User: A tryptophan lies among arginines on the helical face of YoeB, a toxin from Enterobacterales. I'd like to follow edits to a nanobody modelled against that face.

The target is: MPFSFDDAAARQNWEKGKSLSVPPAGMRKYHDWRRYVLGGRTPADAARLTGDMNYEQLRGNGNLYSVRLTQQHRVLFSVEGMTVKVLEIGGHY

The starting nanobody is: QVQLVESGGGLVQAGGSLRLSCAASGSTLRLDDAGWYRQAPGKQRELVAAIYFFDFIEYADSVKGRFTLSRDNAKNTVYLQMNSLKPEDTAVYYCNVEGQRAYWGQGTQVTVSS

Backbone model:
Amino acid sequence: MPFSFDDAAARQNWEKGKSLSVPPAGMRKYHDWRRYVLGGRTPADAARLTGDMNYEQLRGNGNLYSVRLTQQHRVLFSVEGMTVKVLEIGGHY
Amino acid sequence: QVQLVESGGGLVQAGGSLRLSCAASGSTLRLDDAGWYRQAPGKQRELVAAIYFFDFIEYADSVKGRFTLSRDNAKNTVYLQMNSLKPEDTAVYYCNVEGQRAYWGQGTQVTVSS
């Protein structure tokens, strides 16, 4: 079963002007990663295939993960069953 | 639950133009994450052009300046205007829309003869 990808909260925040601006190169990485996941890859494999994303599990917060978009921007997400749930796009390092 | 209907493909001579259309039916999907991919015989499917919800439009380097992606939200339709076509552009072109799941059209053949 392929993963589903839920970034609705991040999209709503962007529409409300609450998300940080991510440079085009970073957004390209985000969409490449997302597209690999929607194509059937795990979030970790998708990060490896996209390259240079520094996939990591965050300690102390249970099932939280991040991938790097730029030196300054990340995606914070959780994996809930077969759903990648994006919590934040463009968070600071 | 969602169907994507591509149209506008065909046979054209090099230097010519085609306009591909992709209409979403059965749903009022947002087309903020929509685009076109292509696959030539014996090659992997590659991105041609996409629009994303951060008002970001991406083109493959091989088509920049020749192809233009646009959308009409009232018609729930995405367009790819292809100008200055080359034999290398010959491929099956697939419309793609990405919500929580990816949706793909059946593909439309574009053939560019020399």

Advisor: That tryptophan is the target's Trp14, and the nanobody's CDR2 loop lies against it and the target's Met27, Arg28 and His31. CDR1 forms salt bridges with YoeB's Arg11 and Glu15, while CDR3 reaches its Arg34 and the strand around Phe5. Every structure and effect here is computed, not measured. Numbering is sequential along each chain rather than by an antibody scheme.

User: In the first round, is the variant with glutamate 98 to aspartate and arginine 101 to phenylalanine predicted to bind worse?

Advisor: No, about equally. In CDR3, the shorter Asp98 trades a salt bridge with the target's Arg34 for a backbone hydrogen bond, while Phe101 rests against the target's Ser4, which the arginine only grazed. These changes may cancel, and the starting design stays.

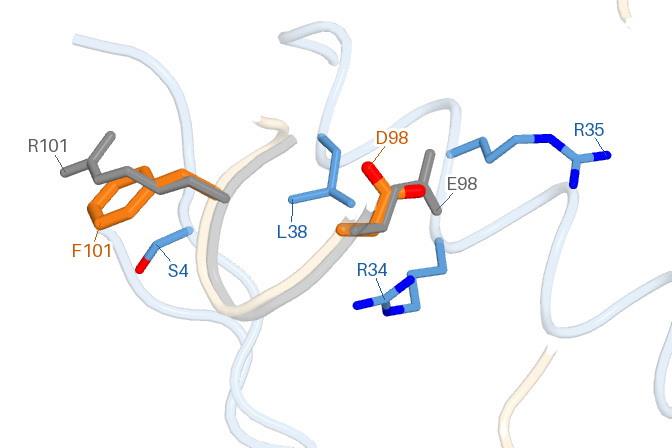
Glutamate 98 to aspartate and arginine 101 to phenylalanine near target Ser4, Arg34 and Leu38, with old side chains gray, new ones orange and target residues blue. These views use one predicted model apiece and draw its polar contacts as dashes; the text counts only contacts that most of the models share.

User: Do phenylalanine 56 to histidine and glutamate 58 to glutamine improve or worsen predicted binding?

Advisor: Neither; the pair looks neutral and is not kept. In CDR2, His56 only brushes the target's Arg28, where the phenylalanine lay close. Gln58 gives up a salt bridge to that arginine but also removes a like charge near the target's Asp32, which may compensate.

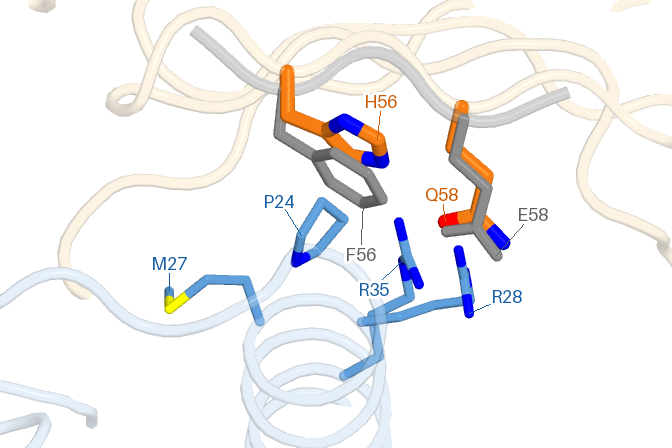
Phenylalanine 56 to histidine and glutamate 58 to glutamine, with target Pro24, Met27, Arg28 and Arg35.

User: Would I regret ordering tyrosine 52 to proline?

Advisor: Not really; predicted binding is about unchanged. Pro52 in CDR2 still meets the target's His31 but has no hydroxyl to bond with its Arg35. That bond seems dispensable in this design, though with no gain the tyrosine stays.

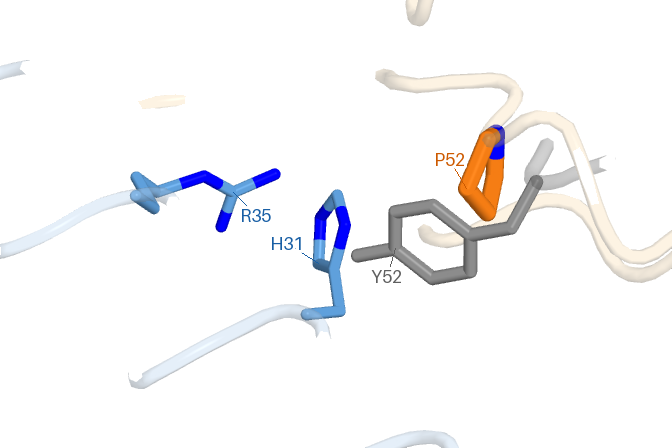
Tyrosine 52 to proline beside target His31 and Arg35.

User: Is the phenylalanine 54 to aspartate variant going to bind worse?

Advisor: No, it is predicted to bind far better, and becomes the best design so far. The CDR2 phenylalanine lay against the target's Trp14 and Met27. Asp54 keeps the Trp14 contact and adds a hydrogen bond to the target's His31, which the binder's Phe56 now touches too. A small acid plausibly suits a spot beside a histidine on an arginine-rich face.

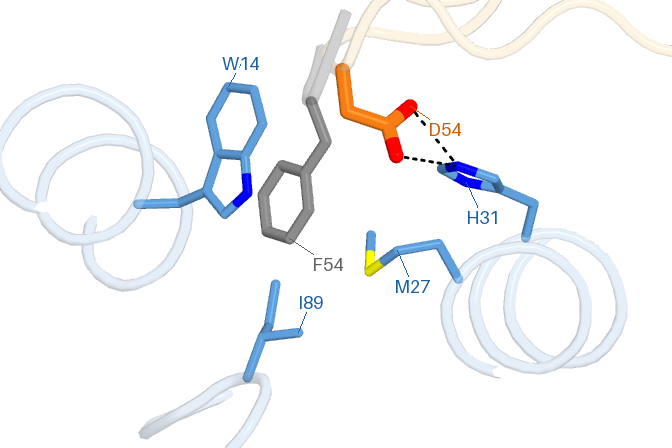
Phenylalanine 54 to aspartate among target Trp14, Met27, His31 and Ile89.

User: Can you tell me whether aspartate 54 to serine helps or hurts?

Advisor: It hurts predicted binding, so Asp54 stays. Serine still touches the target's Trp14 but loses the hydrogen bond to His31. Being small and polar is apparently not enough without the carboxylate's reach or charge.

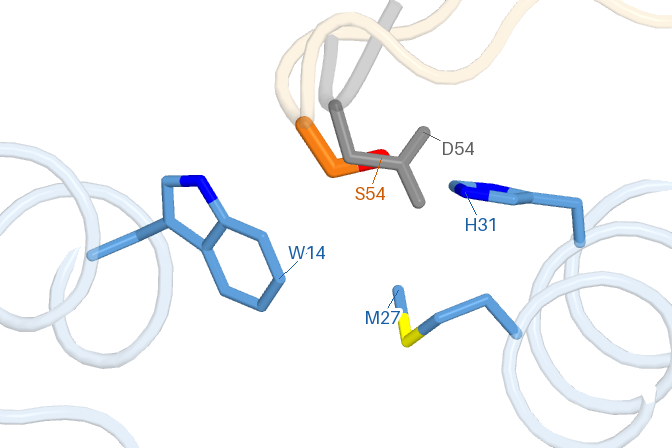
Aspartate 54 to serine, with target Trp14, Met27 and His31.

User: Are aspartate 54 to phenylalanine and glutamine 100 to lysine edits I'd regret?

Advisor: Probably; predicted binding gets far worse, and both are dropped. Lys100 in CDR3 gains a salt bridge with the target's Asp6. Phe54 touches the target's Trp14, Leu20 and Met27 but cannot hydrogen bond to His31. Since this reverses the large gain of round four, position 54 is the likely cause.

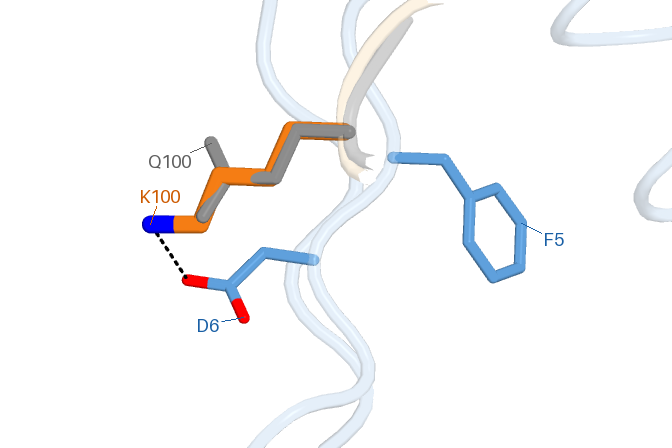
Glutamine 100 to lysine beside target Phe5 and Asp6.

User: Will phenylalanine 53 to asparagine make the nanobody bind worse?

Advisor: Yes, far worse in the prediction, so Phe53 stays. This CDR2 ring nestles among the target's Arg11, Trp14, Met27, Tyr30 and His31. With asparagine, the nanobody cannot be placed reliably, which suggests that a small amide cannot replace a hydrophobic anchor.

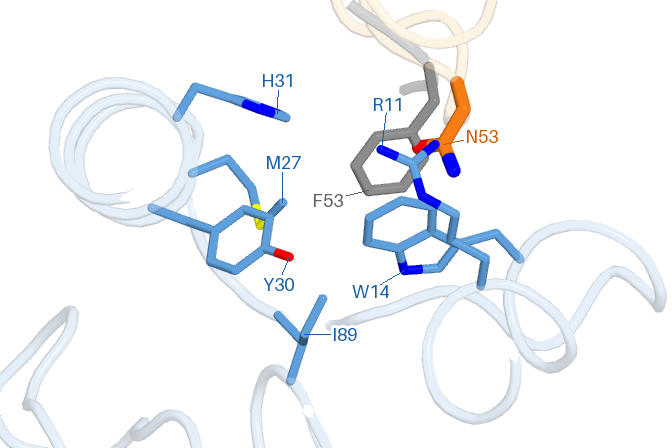
Phenylalanine 53 to asparagine, with target Arg11, Trp14, Met27, Tyr30 and His31.

User: Do phenylalanine 56 to isoleucine and arginine 101 to isoleucine improve or worsen things?

Advisor: They improve predicted binding, and both join Asp54 in the best design so far. Ile56 keeps contact with the target's Arg28 and His31 and also reaches Pro24. Ile101 settles against the target's Ser4, which the arginine hardly met. Closer fit or less positive charge could be responsible, and neither edit can take the credit alone.

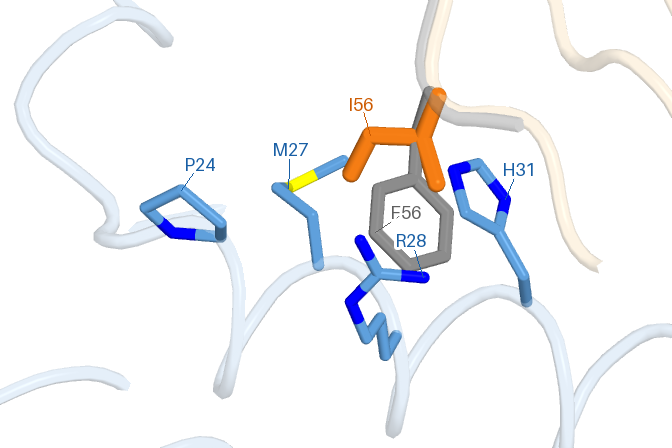
Phenylalanine 56 to isoleucine among target Pro24, Met27, Arg28 and His31.

User: Would I regret tyrosine 52 to leucine with isoleucine 56 to phenylalanine?

Advisor: Probably; binding is expected to be far worse, and neither is kept. Leu52 still touches the target's His31 but loses the hydrogen bond to Arg35. Phe56 retains the target's Arg28 while letting go of Pro24 and His31. Either edit could contribute.

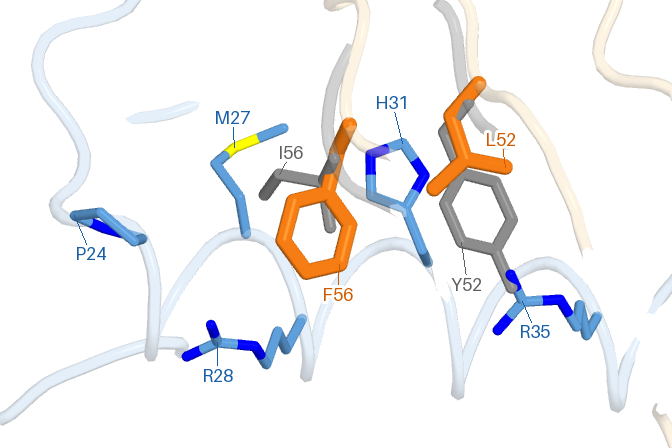
Tyrosine 52 to leucine and isoleucine 56 to phenylalanine, with target Pro24, Arg28, His31 and Arg35.

User: Is the variant with phenylalanine 53 to leucine and aspartate 54 to phenylalanine going to bind worse?

Advisor: Yes, far worse as modelled, so it is set aside. Leu53 only skims the target, and Phe54 lies against the target's Arg11, Trp14 and Ile89 without the His31 bond. The whole nanobody shifts, breaking the salt bridge from its Asp33 to the target's Arg11. The original pair seems to help set the binding orientation.

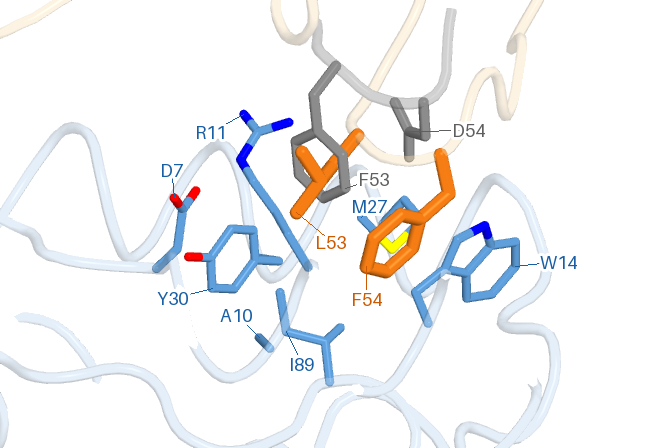
Phenylalanine 53 to leucine and aspartate 54 to phenylalanine near target Arg11, Trp14, Met27 and Ile89.

User: Can you tell me whether aspartate 33 to glutamate with glutamate 58 to arginine improves binding?

Advisor: It greatly worsens predicted binding, and both are discarded. Asp33 in CDR1 forms salt bridges with the target's Arg11 and Arg34, and in the best design so far Glu58 pairs with the target's Arg35. The variant has no dependable placement. A longer acid may fit poorly, or Arg58 may repel the target's arginines.

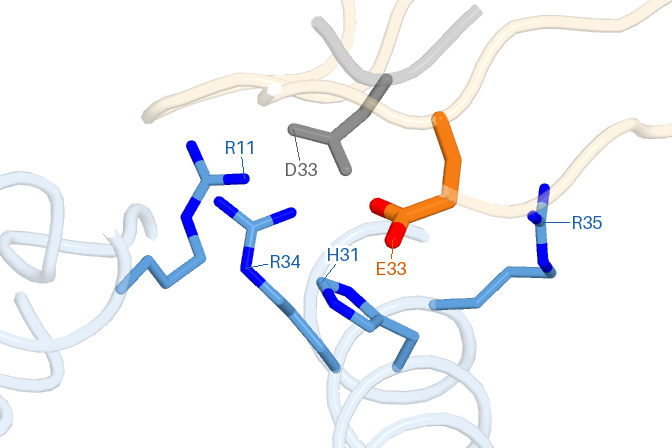
Aspartate 33 to glutamate, with target Arg11, His31, Arg34 and Arg35.

User: Is aspartate 54 to glutamate something I'd regret ordering?

Advisor: Probably; predicted binding gets worse, so aspartate stays. Glu54 keeps both the contact with the target's Trp14 and the hydrogen bond to His31, so its own contacts don't explain the drop. The binder's Ile56 does lose the target's Arg28, hinting that the extra length nudges the loop.

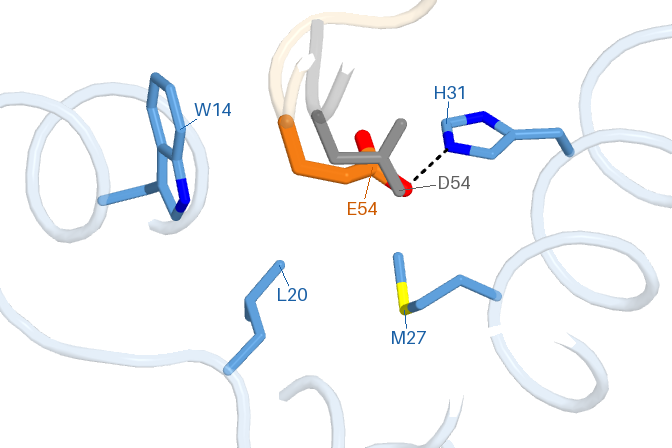
Aspartate 54 to glutamate among target Trp14, Leu20, Met27 and His31.

User: Will tyrosine 52 to arginine with glutamate 98 to aspartate bind worse?

Advisor: Yes, the prediction is far worse, and neither carries forward. Arg52 hydrogen bonds to the target's His31 instead of Arg35, and the binder's Ile56 loses the target's Pro24 and Arg28. Asp98 keeps the salt bridge to the target's Arg34 but not the backbone bond. Asp98 was part of a neutral pair earlier, so Arg52 is the likelier culprit, though unproven.

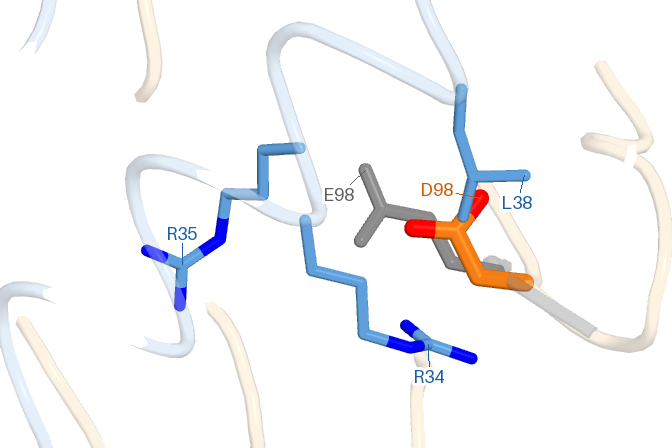
Glutamate 98 to aspartate near target Arg34, Arg35 and Leu38.

User: Do aspartate 33 to glutamate and phenylalanine 53 to tyrosine help or hurt?

Advisor: They hurt predicted binding badly and are dropped. The complex is too uncertain to read new contacts from. Glu33 lengthens the acid that bridged the target's Arg11 and Arg34, and Tyr53 adds a hydroxyl to the ring beside the target's Trp14 and Met27. Either could spoil a close fit.

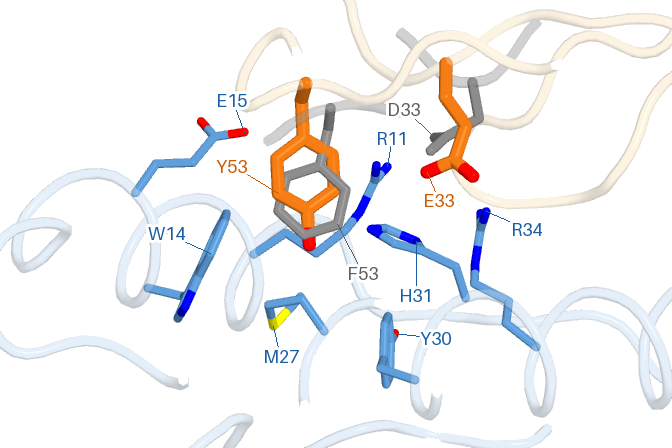
Aspartate 33 to glutamate and phenylalanine 53 to tyrosine, with target Arg11, Trp14, Met27, His31 and Arg34.

User: Would I regret tyrosine 52 to tryptophan?

Advisor: Probably; modelled binding is far worse, so Tyr52 stays. Trp52 touches the target's His31 but makes no bond to Arg35. Proline lost that bond without penalty in the starting design, so either bulk is the problem or the bond matters more in the edited loop.

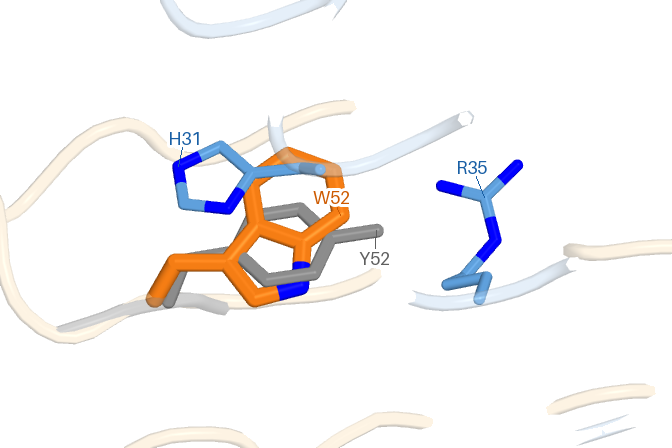
Tyrosine 52 to tryptophan beside target His31 and Arg35.

User: Is the variant with isoleucine 57 to leucine and glutamine 100 to methionine going to bind worse?

Advisor: No, it is predicted to bind better and becomes the best design so far. Leu57 in CDR2 makes a backbone hydrogen bond to the target's Arg28, which the isoleucine scarcely reached. Met100 keeps the backbone pairing with the target's Phe5 and the contact with Asp6. The binder's Asp54 gains the target's Leu20, although Glu98 loses its salt bridge. CDR2 may be seated better, but the edits cannot be separated.

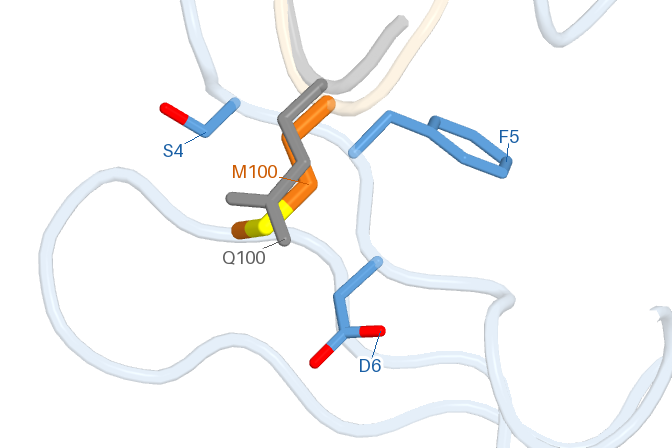
Glutamine 100 to methionine, with target Ser4, Phe5 and Asp6.

User: Does phenylalanine 53 to arginine improve or worsen binding?

Advisor: It worsens predicted binding greatly, so Phe53 remains. The ring now contacts the target's Arg11, Trp14, Leu20, Met27 and His31, and with arginine no trustworthy arrangement emerges. A positive charge probably sits badly in a largely hydrophobic pocket bordered by another arginine.

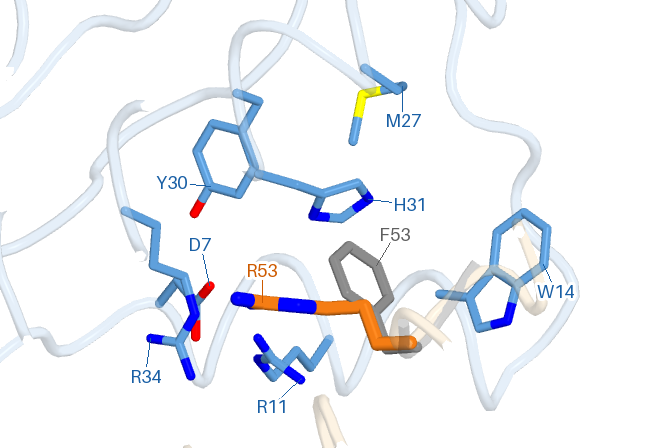
Phenylalanine 53 to arginine, laid onto the earlier design's pose, with target Arg11, Trp14, Met27 and His31.

User: Would I regret ordering aspartate 33 to glycine with glycine 99 to serine?

Advisor: Probably; predicted binding is far worse, with no reliable docking, and neither is kept. Gly33 removes the acid that paired with the target's Arg11 and Arg34. Ser99 adds a side chain where the CDR3 backbone bonded to that same Arg34. Both could weaken the hold on it.

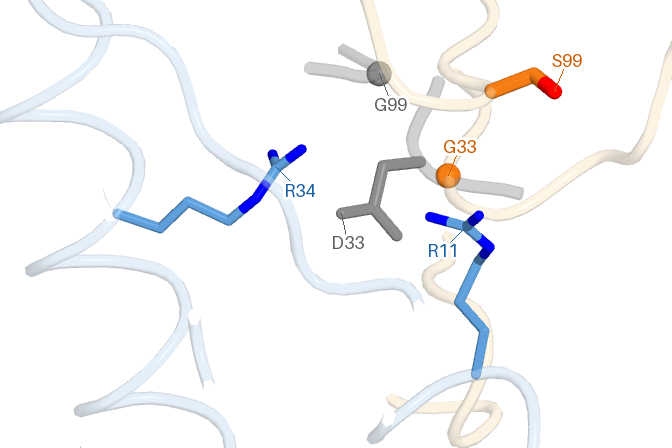
Aspartate 33 to glycine and glycine 99 to serine near target Arg11 and Arg34.

User: Which design comes out best overall?

Advisor: The one from round sixteen, carrying Asp54, Ile56, Leu57, Met100 and Ile101. It is predicted to bind far better than the start, with a confidently modelled interface.

Its sequence is: QVQLVESGGGLVQAGGSLRLSCAASGSTLRLDDAGWYRQAPGKQRELVAAIYFDDILEYADSVKGRFTLSRDNAKNTVYLQMNSLKPEDTAVYYCNVEGMIAYWGQGTQVTVSS

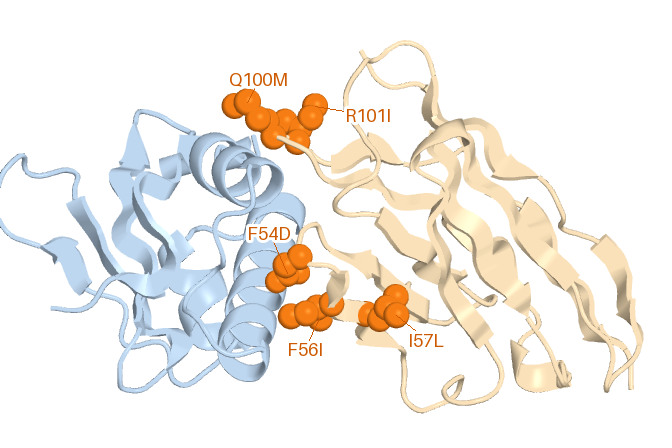
The final complex, with the target pale blue, the nanobody pale orange and side chains that differ from the start as orange spheres.

User: What does this target want from a binder?

Advisor: The predictions favor a CDR2 with phenylalanine at 53, set against the target's Trp14 and Met27, and aspartate at 54, hydrogen bonded to the target's His31. Aspartate there does better than serine, glutamate or phenylalanine. They also favor Tyr52 near the target's Arg35, and Asp33 between its Arg11 and Arg34, although position 33 was only edited alongside others.

Around that core, they favor aliphatic side chains at 56, 57, 100 and 101, on evidence from paired edits, with backbone hydrogen bonds from the binder's 57 to the target's Arg28, 98 and 99 to Arg34, and 100 to Phe5. They argue against replacing Phe53, lengthening either key aspartate, putting tryptophan at 52, or bringing arginine into CDR2 opposite this already positive surface.